Substitutions in a minibinder against an AcrR family regulator

The target was an AcrR family transcriptional regulator from Mumia flava.

Target sequence: MRSCVARVKKECSFYPRPMPRVTEEHRERRRRQILDAARRCFARQGFHQTSMSDLLAESGLSAGAFYGYYRSKSELVAAVADDAVGGVLGLITPLAHRDPPLPVRDFVREALRATDAYAFGPDGVARLAPQVWSEAVRDPVVAAALETRYRQVIDVVAEVVRHDQVAGRIDEQADAAEVAAVLLSTIMGYLLQRLLFASVDADPYAAALAAITGARGGPGTGAVR

Starting binder sequence: MLERIRKLARAAKDDEEALREVAREALKASRAGEITPEELGALFDENPKAYDLFDEEQQKARQ

All structures and outcomes described here are model predictions, and none was measured experimentally.

1. The first candidate carried P37M, replacing a proline in binder helix 3 that lay against target Y67. Binding was predicted to go down, and the starting design remained the template. The complex could not be modelled reliably, leaving the cause unclear.

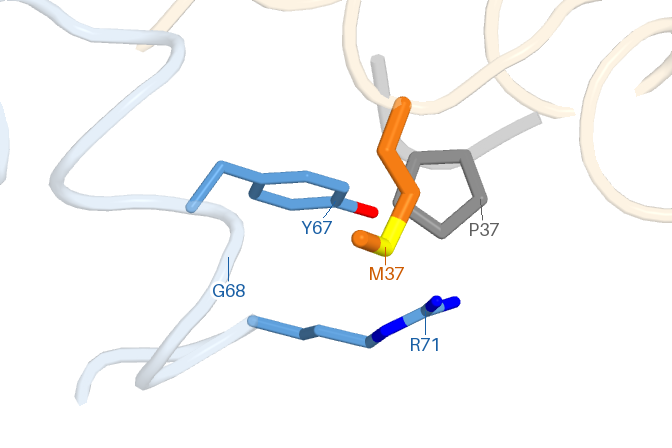
P37M near target Y67, G68 and R71, with the old side chain gray, the new one orange and target residues blue. The close-ups each come from a single predicted structure, whose polar contacts are dashed; a bond that most other predictions lack is treated as absent in the text.

2. This candidate combined G41F, D45I and Q58E. G41 had grazed target A63 and G64, D45 had hydrogen-bonded to their backbone, and Q58, in helix 4, had bonded to the backbone of target R71. The variant was expected to bind far less avidly than the template. No dependable pose emerged. Crowding by phenylalanine or the loss of hydrogen bonds may have contributed.

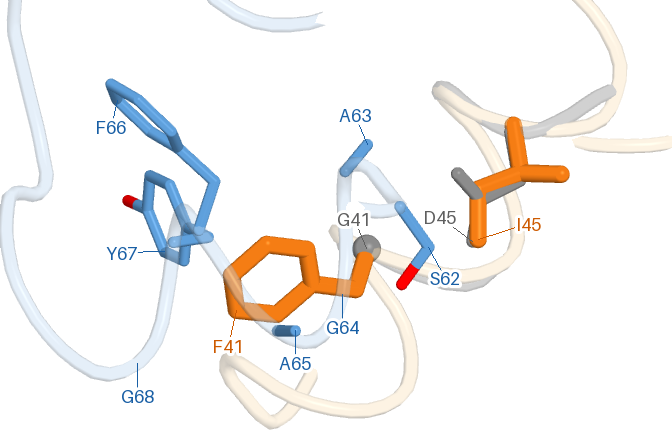
G41F and D45I overlaid on the template's pose, beside target residues S62 to G68.

3. F44I replaced a helix 3 phenylalanine that only brushed target A63. It was judged a large loss for predicted binding. The binder's placement became uncertain, which so slight an original contact did not explain.

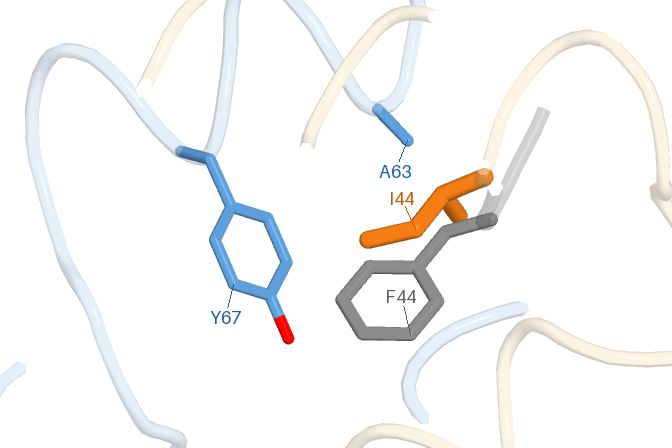
F44I near target A63 and Y67.

4. P37M was paired with Q58I, altering the residues that met target Y67 and the R71 backbone, respectively. Predicted binding fell sharply, with no reliable pose. The drop exceeded that for P37M alone, suggesting that this template depended on the glutamine's hydrogen bond.

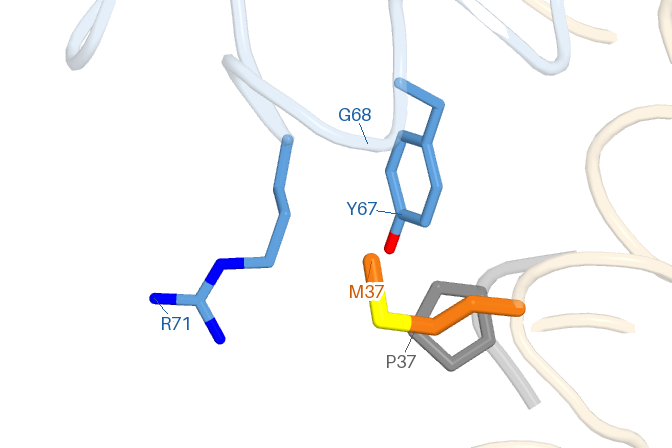
P37M beside target Y67, G68 and R71.

5. G41P and D52E were made together. G41 had skimmed target A63 and G64, while D52, in helix 4, had hydrogen-bonded to the backbone of target M52 and S53 and to the serine side chain. The variant was expected to bind less avidly than the template. Its position was unresolved. Proline may have distorted helix 3, or glutamate may have been too long for the aspartate's bonds.

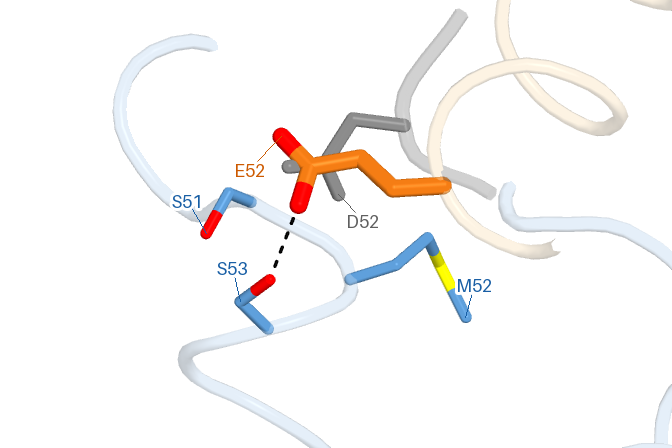
D52E near target S51, M52 and S53.

6. F44D and D52Y changed the residue bordering target A63 and the aspartate bonded to target M52 and S53. The pair was rated a major predicted setback. No trustworthy complex was obtained. Placing a charge at a nonpolar position and exchanging a compact carboxylate for a ring were both plausible causes.

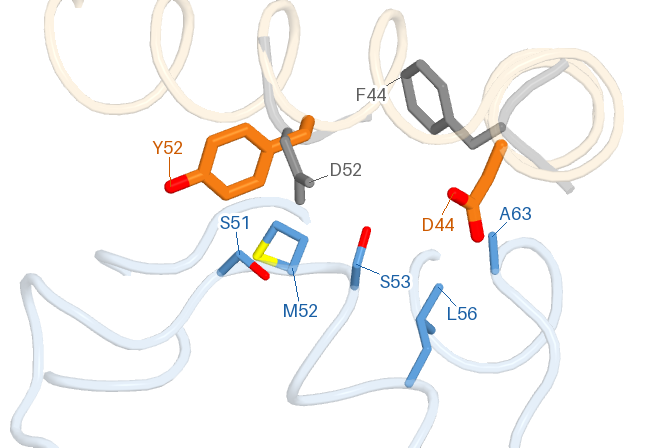
F44D and D52Y overlaid on the template's pose, with target S51, M52, S53, L56 and A63.

7. Y51I and D55Q both lay in helix 4. Y51 had contacted target M52, L56, A63 and Y67, and D55 had touched target M52 and bonded to the K73 backbone. Predicted binding stayed about flat, and the template was retained. I51 reached only M52 and Y67, while Q55 kept the aspartate's contacts and also leaned on K73. Binder E38 gained target G68, but P37 and Q58 lost their partners. Gains and losses may have cancelled.

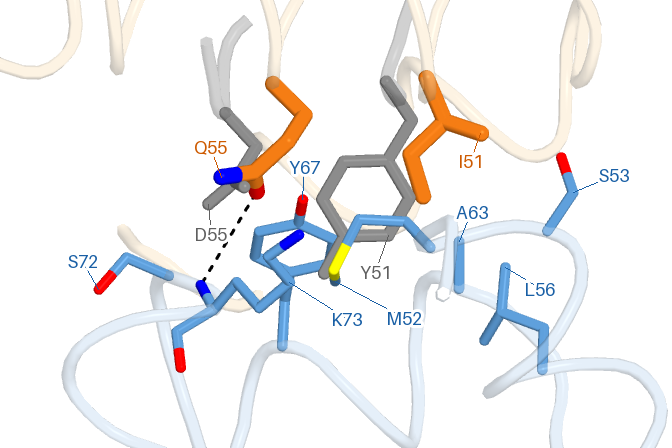
Y51I and D55Q among target M52, S53, L56, A63, Y67, S72 and K73.

8. A50L and Q59W were introduced into helix 4. A50 had no stable target contact, and Q59 had hydrogen-bonded to target S74. The variant was expected to bind more avidly and became the template. W59 rested against target R138, while L50 stayed clear of the target. The broad indole ring may have suited the arginine's long side chain, although an indirect effect of leucine could not be excluded.

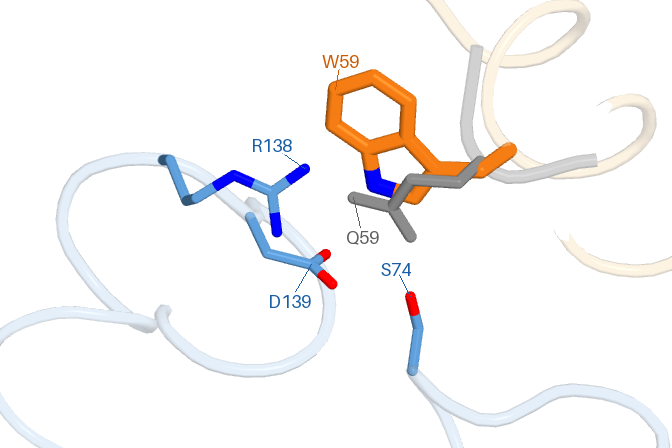
Q59W near target S74, R138 and D139.

9. This candidate carried F44I, Y51F and Q58I. In the template, F44 touched target Y67, Y51 touched M52, L56, A63 and Y67, and Q58 bonded to the R71 backbone. The set was judged a predicted gain and was carried forward. I44 contacted both A63 and Y67, F51 traded A63 for F66, and I58 lay against target S72. Positions 44 and 51 may have shared the hydrophobic patch more effectively. Both isoleucines had appeared in poorer candidates, so their value apparently depended on the surrounding sequence.

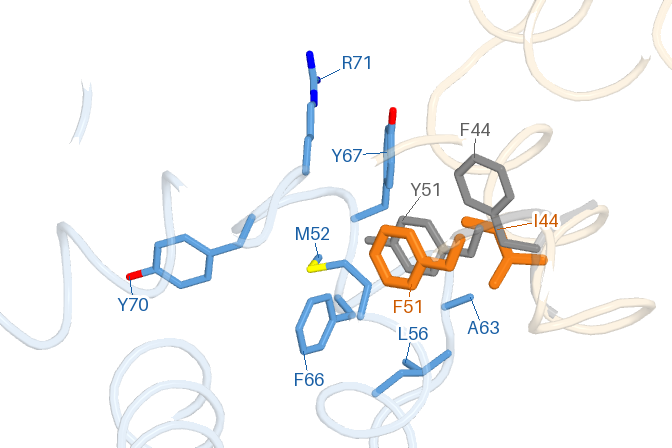
Y51F and F44I with target M52, L56, A63, F66, Y67, Y70 and R71.

10. F51W, D52H and D55E enlarged three helix 4 residues. F51 had sat among target M52, L56, F66 and Y67, D52 had bonded to M52 and S53, and D55 to the K73 backbone. Predicted binding dropped steeply, and the template stood. No credible pose was found. Tryptophan may have overfilled the patch, or the aspartates' hydrogen bonds may have been disrupted.

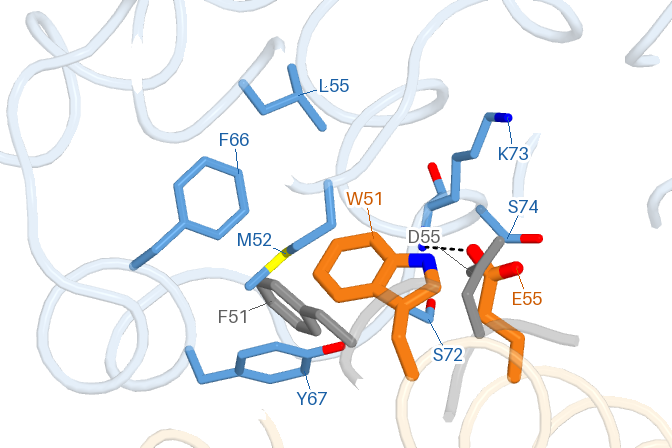
F51W and D55E near target M52, F66, Y67 and K73.

11. L40M replaced a helix 3 leucine that rested on target Y67. The variant was expected to bind more avidly and was adopted as the template. M40 kept that contact, binder P48 regained a backbone hydrogen bond to target S53, and binder D45 lost its bond to A63. The flexible, unbranched methionine may have fitted the tyrosine ring better, letting the binder settle differently.

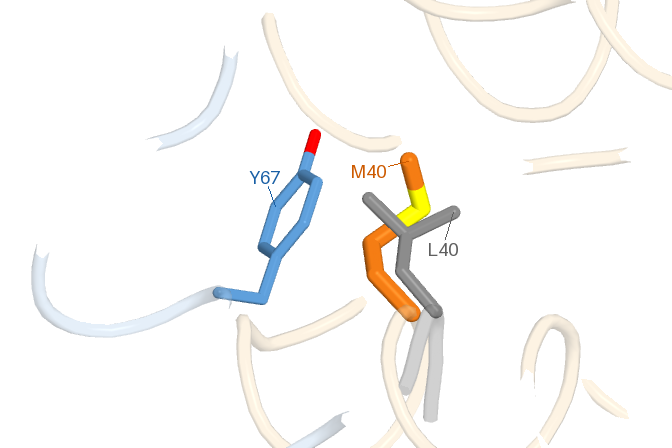
L40M beside target Y67.

12. R10Q, M40I and F51Y were combined. R10, in helix 1, had no lasting target contact, M40 touched target Y67, and F51 touched M52, L56, F66 and Y67. The combination was rated a large predicted loss and was set aside. Q10 remained off the interface, and I40 still met Y67. Y51 reached target R71 and hydrogen-bonded to the Y70 backbone but lost L56. The backbone-bond changes of candidate 11 were reversed. Branching at position 40 or partial burial of the hydroxyl may have outweighed the added bond.

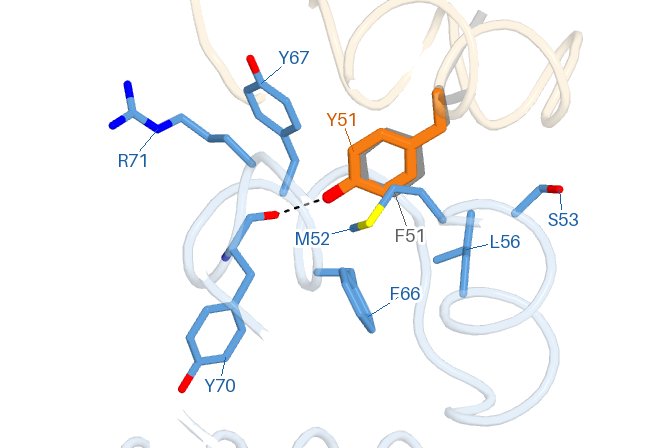
F51Y among target M52, S53, L56, F66, Y67, Y70 and R71.

13. R4K altered a helix 1 residue with no persistent target contact. Predicted binding was essentially unchanged, and the template was kept. Lysine likewise made no steady contact, consistent with a charge-preserving exchange away from the interface.

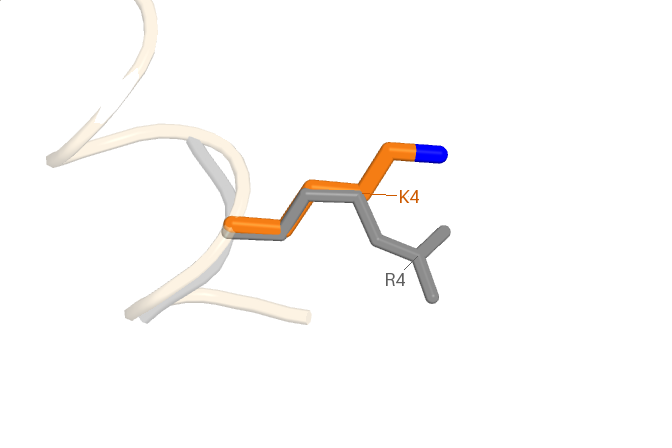
R4K, with no target residue close enough to be drawn.

14. This candidate carried L2F, P37M and P48V. L2 lay off the interface, P37 touched target Y67, and the P48 backbone bonded to target S53. The variant was expected to bind more avidly and became the template. M37 spanned target Y67 and R71, V48 lay against S53 in place of the bond, and F51 also reached R71, while F2 made no stable contact. Broader packing probably helped, though no single substitution could be credited. P37M had lowered predicted binding in the starting design, again pointing to context.

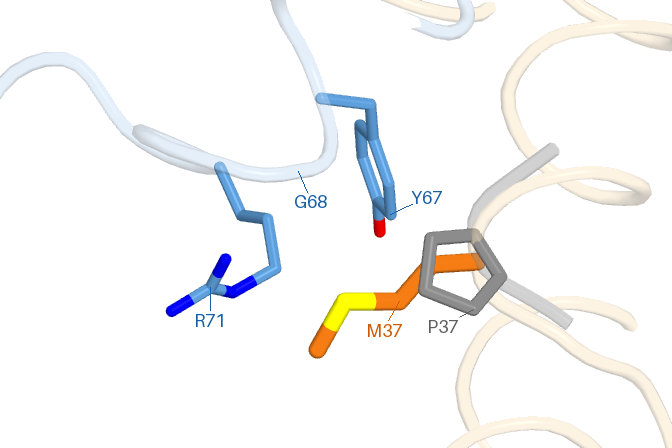
P37M alongside target Y67, G68 and R71.

15. M40I, I44F and W59E were applied together. M40 had touched target Y67, I44 both A63 and Y67, and W59 by now rested on target D139. The set was judged a heavy predicted loss and was not kept. I40 and F44 each touched only Y67, and E59 formed a salt bridge with target R138. Binder M37 and D45 picked up contacts, but F51 lost target R71 and binder R62 lost target V141. An exposed salt bridge probably could not repay the altered hydrophobic packing.

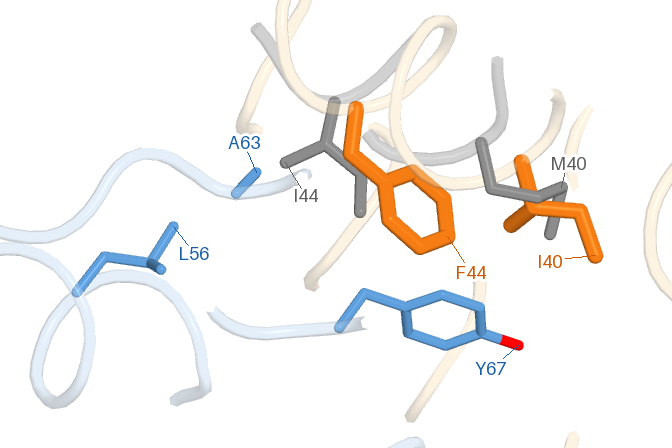
I44F and M40I near target L56, A63 and Y67.

Candidate 14 was the best design, with a confidently modelled interface and far better predicted binding than the start. It retained L2F, P37M, L40M, F44I, P48V, A50L, Y51F, Q58I and Q59W.

Final binder sequence: MFERIRKLARAAKDDEEALREVAREALKASRAGEITMEEMGALIDENVKLFDLFDEEIWKARQ

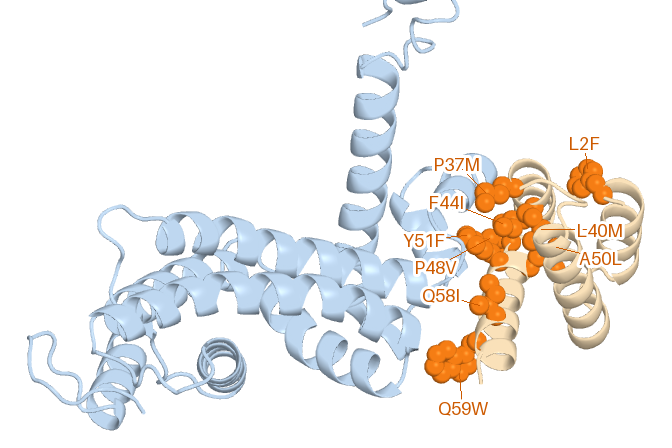
The final complex, with the target pale blue, the binder pale orange and side chains that differ from the start as orange spheres.

The predictions favored hydrophobic side chains around target Y67: binder M37, M40 and I44, together with F51, which also covered target M52, L56, F66 and R71. Only methionine at position 40 was shown to help on its own, while M37 and I44 appeared favorable only in combination with other changes. Polar anchoring came from binder D52 at target M52 and S53, and from D55 at the K73 backbone, where glutamine made the same bond. At the edges, the preferred design placed V48 on target S53, I58 on S72, W59 on D139, and R62 against S74 and V141.

The predictions disfavored candidates that replaced D52, put phenylalanine or proline at 41, or carried isoleucine at 40, aspartate at 44, tryptophan at 51 or glutamate at 59, although none of these was tested alone. An added hydrogen bond or salt bridge did not rescue predicted binding when the hydrophobic core of the interface was also changed.